Student: What surface of the target does the binder cover?

Tutor: The target is a methionine aminopeptidase from Vibrionaceae. The binder, a 70-residue minibinder, covers its N-terminal strand, an adjacent helix and nearby strands and loops. Every structure and binding effect here is a model's prediction, presumably a reasonable guess, but never a measurement.

Student: The target sequence is: MFLIGDVAPADKRLCMVAQEALYLGMKQVKPGATVGDIGTAIEKYIKENNKKNPRNKFSIVKDFCGHGIGNEFHEEPQVVHYKNFDRRVLKEGMCFTIEPMINAGKFGCSIDGEDNWTVYTGDGKNSAQWEHTIVVTKDGCEVLTLRSDETIPRLMFN

The starting binder, our first reference, is: GRAVTARFRDENGVVSNIMVSGSPEAQKLLLKAARKSKGRMTRKEIEELVEEVAKVAGSPVEVINSFRVR

In silico complex, binder last:
């Protein structure tokens, strides 16, 4: 994440929370875990953050989810980033994204009608997103999109 | 102040996020680049964009890469 200009401490925390939410979601990934375990862990972390920071509560954007890569043109598995009961079992070799978007306010968003790409928060407060593509390994996952300047390992043992 | 964040995916699928707070000119530059590219740029183009945005903003670049759960 590159920060430029008069970035407030709360916006830096927002970026860090989005990244940590992603990492905790990835820590759930191993053969035998469920797709639902990912979003459940992410939501748990955001709720814990909000208890510690009650004047600056964050929310998980519900309009976007992670998706499968390389197996089908369909977006499977669809990885919801909040608490859910998706019992689909993760298997070695499955490849998908985890990409939580965290708002500094309410979760509502809208998409620009002209470019169909730009996302606005409904309340005009800031948002941060972090994303990785992962593959399920025998004992966890491999982070296929890891940057060299990240401190997590490429091979996560979960 | 308000911030603008844009997400760019490079030729290896690696995502970079750029947040600009303040400087309406730097924010407009970032958004224009994001819309034109549809969030896809080479790693070199992303690095060049970061430098150009920082120059327009009159601000150094701070990099946040990871932190540990506490």
């Amino acid at each position: 994440m590159f920060l430029i200009g008069d970035v407030a401490p709360a916006d830096k925390r927002l970026c860090m929370v989005a990244q940590e939410a992603l990492y905790l979601g990835m820590k759930q990934v191993k053969p035998g875990a469920t797709v639902g375990d990912i979003g459940t862990a992410i939501e748990k972390y955001i709720k814990e953050n909000n208890k510690k920071n009650p004047r600056n509560k964050f929310s998980i954007v519900k309009d976007f989810c992670g998706h499968g890569i390389g197996n089908e043109f369909h977006e499977e598995p669809q990885v919801v980033h909040y608490k859910n009961f998706d019992r689909r079992v993760l298997k070695e070799g499955m490849c998908f994204t985890i990409e939580p978007m965290i708002n500094a306010g309410k979760f509502g968003c809208s998409i620009d009608g002209e470019d169909n790409w730009t996302v606005y928060t409904g309340d005009g407060k800031n948002s941060a997103q972090w994303e990785h593509t992962i593959v399920v390994t025998k004992d966890g996952c491999e982070v296929l999109t890891l940057r060299s300047d990240e401190t997590i390992p490429r091979l996560m043992f979960n | 102040g308000r911030a603008v964040t844009a997400r760019f995916r490079d030729e290896n699928g690696v995502v970079s996020n750029i947040m600009v707070s303040g400087s309406p000119e730097a924010q407009k530059l970032l958004l224009k680049a994001a819309r034109k590219s549809k969030g896809r740029m080479t790693r070199k183009e992303i690095e060049e964009l970061v430098e150009e945005v920082a120059k327009v903003a009159g601000s150094p670049v701070e990099v946040i890469n990871s932190f540990r759960v506490r």

What happens with M to W at binder position 19 and E to M at 62?

Tutor: The predicted effect is positive, and this mutant becomes the reference. Both strand positions keep their backbone hydrogen bonds to the target. Methionine 19 touches target L3 and C15; the larger tryptophan also reaches D11, L14, N126 and A128. Position 62 trades its salt bridge with target K12 for simple contact. Better filling around 19 plausibly helps, though neither mutation is isolated.

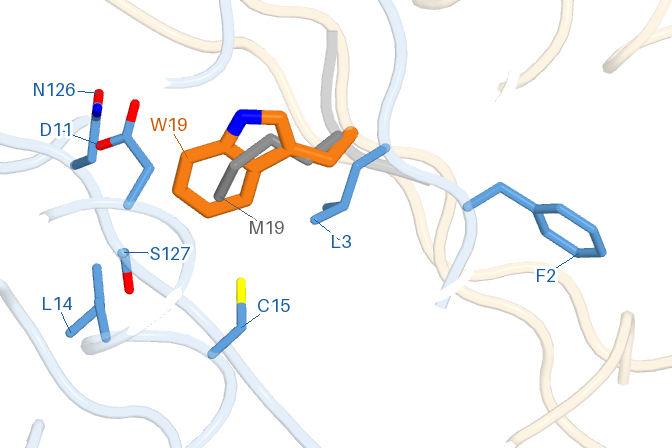
M to W at 19, with the old side chain gray, the new one orange, and target residues including L3, D11, L14 and C15 blue. Only one of the repeated predictions is pictured each time, with dashes for its possible hydrogen bonds; the text goes by what most predictions agree on, which may be fewer bonds.

Student: What about R to Y at 2, A to R at 3, K to Q at 38 and I to V at 64?

Tutor: The predicted effect is strongly negative, and the binder cannot be placed reliably. In the reference, binder R2 touches target G124, A3 hydrogen-bonds through its backbone to target N126, and K38 grazes target W117. Binder I64 rests against target L3 and M16, where valine might fall short, but blame cannot be assigned.

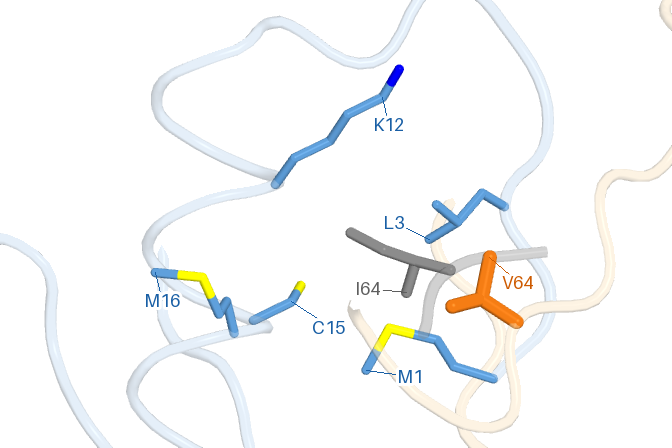
I to V at 64, near target M1, L3 and M16.

Student: And R to N at 9 alone?

Tutor: The predicted effect is about neutral, so the reference stays. This strand arginine forms a salt bridge with target E131, while asparagine makes no lasting contact. That bridge appears dispensable.

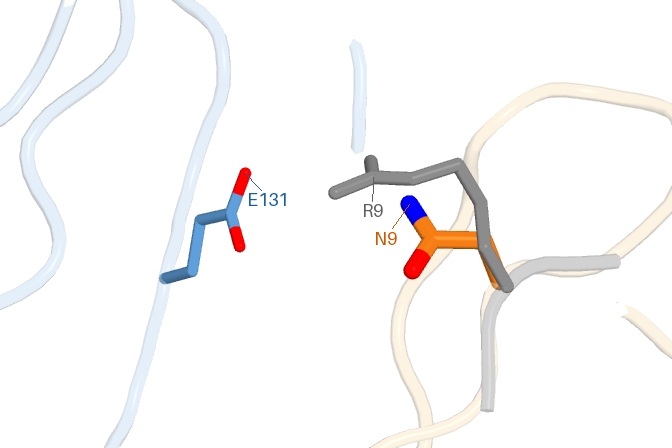
R to N at 9, with target E131.

Student: How about L to N at 31 and R to H at 35, in the first helix?

Tutor: Together they have a strongly negative predicted effect. Binder R35 forms a salt bridge with target D115 and touches W117; the shorter, mostly neutral histidine keeps a hydrogen bond to D115 but loses W117. Neither residue at 31 steadily contacts the target, though asparagine might destabilize the helix.

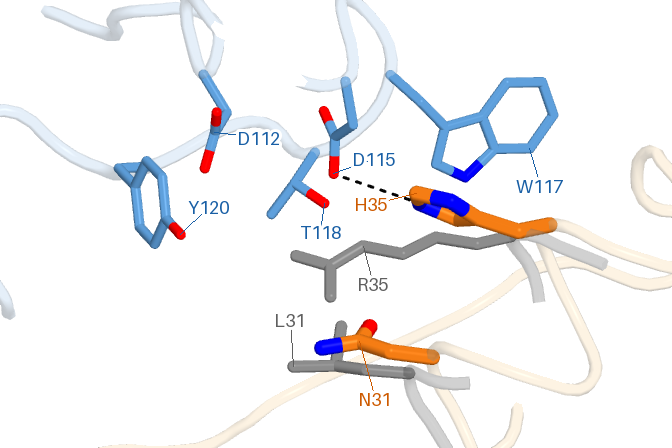
R to H at 35 and L to N at 31, with target D115 and W117.

Student: Suppose we change N to S at 17, S to L at 59, S to P at 66 and F to M at 67?

Tutor: The prediction is strongly negative. Positions 17 and 59 lose hydrogen bonds to the backbones of target Q129 and G5, respectively. Proline 66 meets target Q19, and position 67 moves from target W130 to Y23 and T151. The lost bonds could contribute.

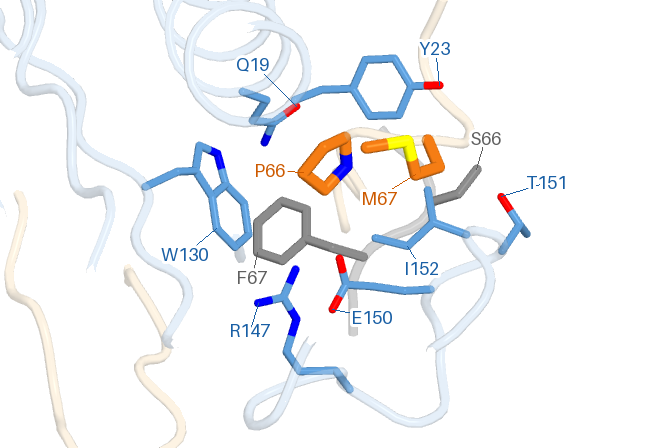
F to M at 67 and S to P at 66, near target Q19, Y23 and W130, with the old binder overlaid on the new pose.

Student: What do S to Y at 21 and S to K at 66 do?

Tutor: Their predicted effect is sharply negative, leaving no trustworthy binding arrangement. Binder S21 makes backbone hydrogen bonds with target I4 and D6 and lies against V7, so tyrosine may crowd the strand pairing. Binder S66 only brushes target D149, but lysine could matter too.

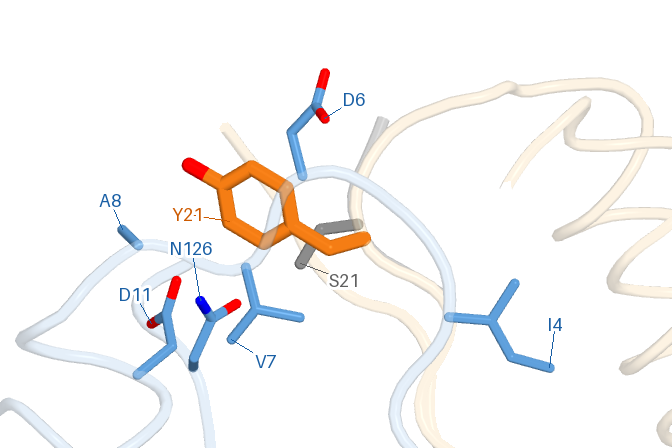
S to Y at 21, beside target I4, D6 and V7.

Student: And W back to M at 19, with V to Y at 61?

Tutor: This comes out negative in the prediction. Methionine retains target L3 and C15 but gives up D11, L14, N126 and A128. Tyrosine in the loop at 61 touches target F2 and I4, as valine does. Reduced filling at 19 is a plausible cause.

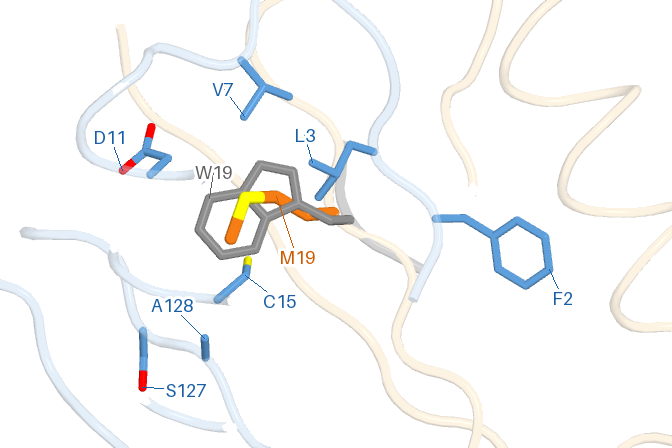
W to M at 19, among target L3, D11, C15 and A128.

Student: What about A to N at 3, A to L at 34, S to Y at 66 and R to K at 68?

Tutor: The predicted effect is heavily negative, and the binder's position becomes uncertain. Binder A3 and A34 sit against target N126 and W117, where bigger side chains might not fit. Positions 66 and 68 have little or no contact beforehand, so the cause is unresolved.

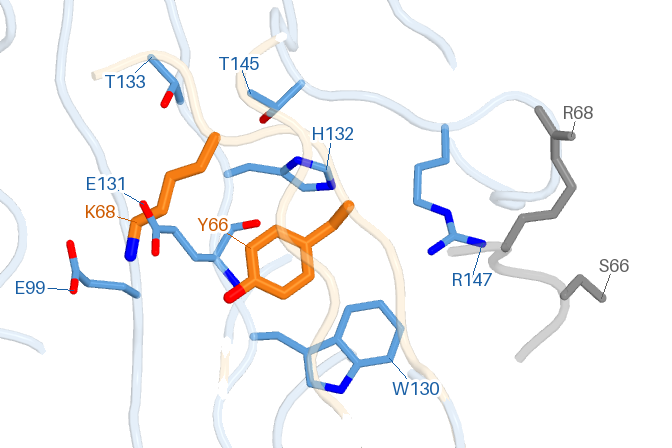
R to K at 68 and S to Y at 66, overlaid on the earlier pose near target W130, E131 and R147.

Student: And just F to S at 67?

Tutor: Here the predicted effect is positive, giving a new reference. Phenylalanine touches target W130, whereas serine only skims M16 and E20. Neighbouring binder S66 gains contact with target Q19. Perhaps the small polar residue lets this loop settle differently; its own contacts don't explain the gain.

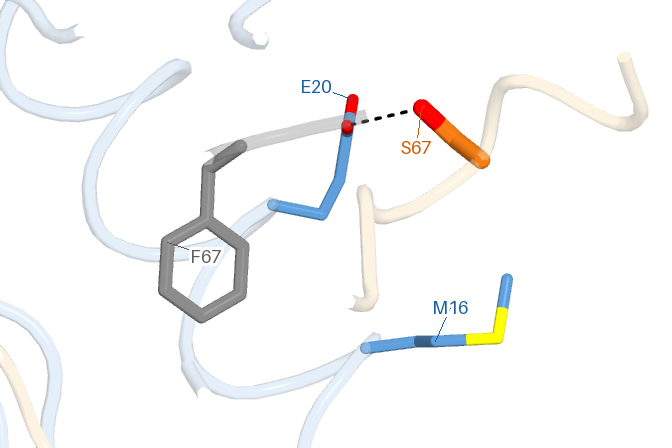
F to S at 67, near target M16 and E20, with the old binder overlaid on the new pose.

Student: How about T to L at 5, V to P at 14, N to R at 17 and P to D at 60?

Tutor: A strongly negative effect is predicted, with no dependable docking. In the reference, binder V14 touches target T145 and R147, and N17 pairs with target F2 beside M1. Positions 5 and 60 make only glancing contacts. Proline could disrupt the strand, or arginine could crowd it.

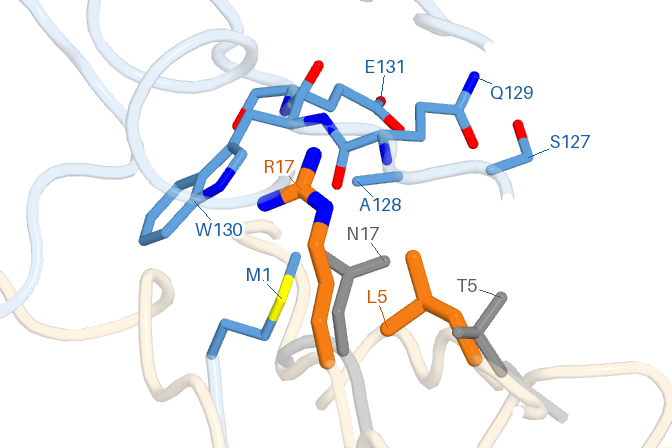
N to R at 17 and T to L at 5, overlaid on the earlier pose near target M1, S127 and Q129.

Student: What follows from R to H at 2, R to S at 35, A to V at 54 and S to T at 67?

Tutor: The predicted effect is very negative, without a credible complex. Serine cannot reproduce binder R35's salt bridge to target D115 and probably cannot reach W117 or T118. Valine in the helix at 54 might also crowd target I4. Positions 2 and 67 start with only faint contacts.

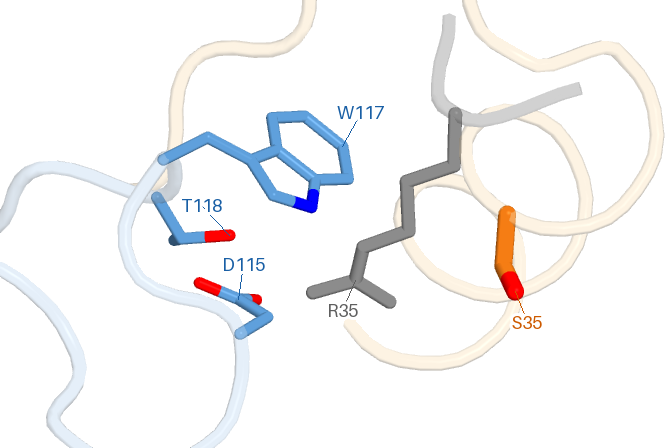
R to S at 35, with target D115, W117 and T118.

Student: And A to P at 3 with K to R at 38?

Tutor: For this pair, the predicted effect is strongly negative. Proline touches target N126 but loses alanine's backbone hydrogen bond to it. Arginine 38 adds only light contact with target D115 and W117, while binder W19 loses target L14 and A128. These shifts don't clearly explain so large a drop.

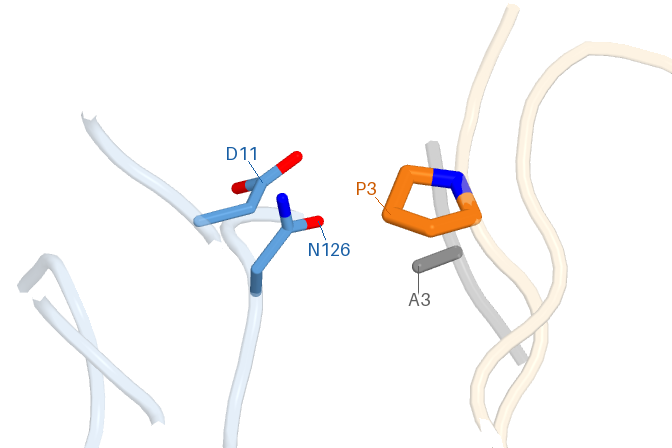
A to P at 3, near target D11 and N126.

Student: What about W to M at 19 with S to D at 66?

Tutor: The predicted effect is negative. Methionine keeps the backbone pairing but otherwise touches only target D11. Position 66 swaps hydrogen bonds with target Q19 and E20 for bonds with T151. Both mutants that remove tryptophan fare worse, suggesting its bulk is useful.

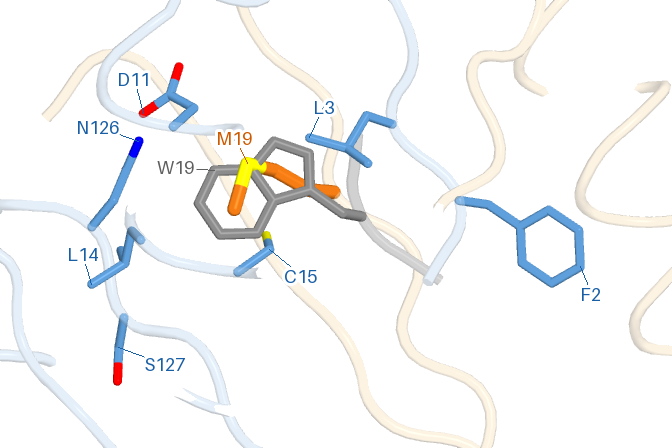
W to M at 19, with target L3, D11, L14 and C15.

Student: And S to D at 21 with R to E at 70?

Tutor: The effect is predicted to be severely negative, and no convincing placement emerges. Aspartate would put a negative charge beside target D6, where serine supports the strand pairing, so repulsion is plausible. Binder R70 has no stable contact, although its charge reversal could contribute.

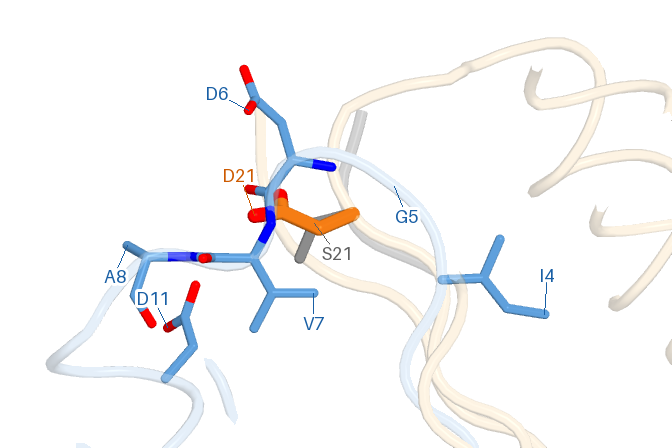
S to D at 21, overlaid on the earlier pose beside target I4, D6 and D11.

Student: What about A to P at 3, M to E at 62, S to D at 66 and S to F at 67?

Tutor: Their predicted effect is positive, and all carry into the new reference. Proline again trades a hydrogen bond for contact with target N126, and glutamate restores the salt bridge to target K12. Aspartate leaves target Q19 and E20 to hydrogen-bond with T151. Phenylalanine now nestles among target M1, L3, K12, C15, M16 and W130, a largely hydrophobic site. Aspartate may position the loop for this, but no mutation earns separate credit.

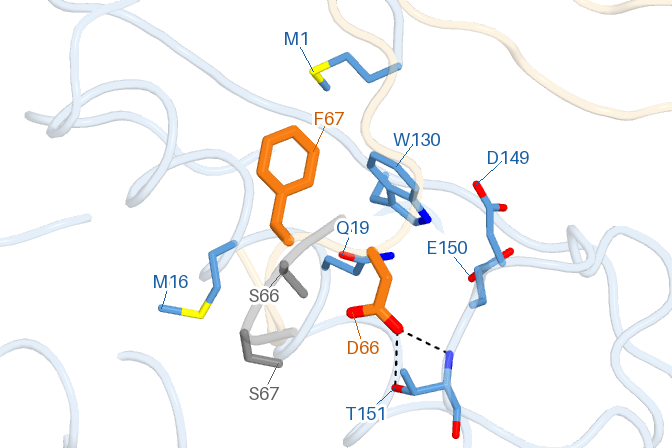
S to D at 66 and S to F at 67, near target M16, W130 and T151, with the old binder overlaid on the new pose.

Student: And P to L at 3?

Tutor: That has a negative predicted effect. Leucine keeps target N126 and adds D11, but binder R2 loses target G124, F67 loses target L3, and R68 loses its hydrogen bond to target T151. The bulkier, more flexible residue may shift the binder's seating.

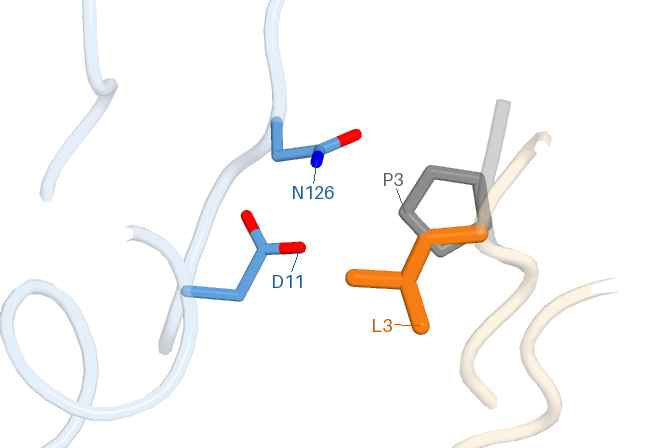
P to L at 3, beside target D11 and N126.

Student: Which design is best overall?

Tutor: The current reference, predicted to be far better than the start, with a confidently modelled interface. Its net mutations are A to P at 3, M to W at 19 and S to D at 66: GRPVTARFRDENGVVSNIWVSGSPEAQKLLLKAARKSKGRMTRKEIEELVEEVAKVAGSPVEVINDFRVR

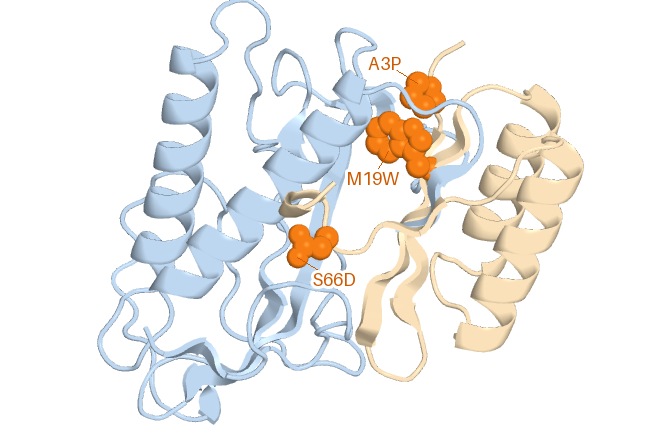
The final complex, with the target pale blue, the binder pale orange and side chains differing from the start as orange spheres.

Student: So what does this target want?

Tutor: The predictions favor backbone pairing on both sides of its N-terminal strand, through binder positions 17, 19, 21, 62 and 64, with hydrophobic residues at 50, 53, 54, 61 and 63 covering target F2 and I4. They favor a large aromatic at 19, small serine at 21 and arginine at 35 facing target D115. Phenylalanine at 67 depends on context: it appears well seated in the design with aspartate 66, glutamate 62 and proline 3. The salt bridge from position 9 seems optional.

Avoid leucine in place of proline 3. More tentatively, since these mutations come in groups, avoid bulk or negative charge at 21, shorter side chains at 19 or 35, and replacing asparagine 17.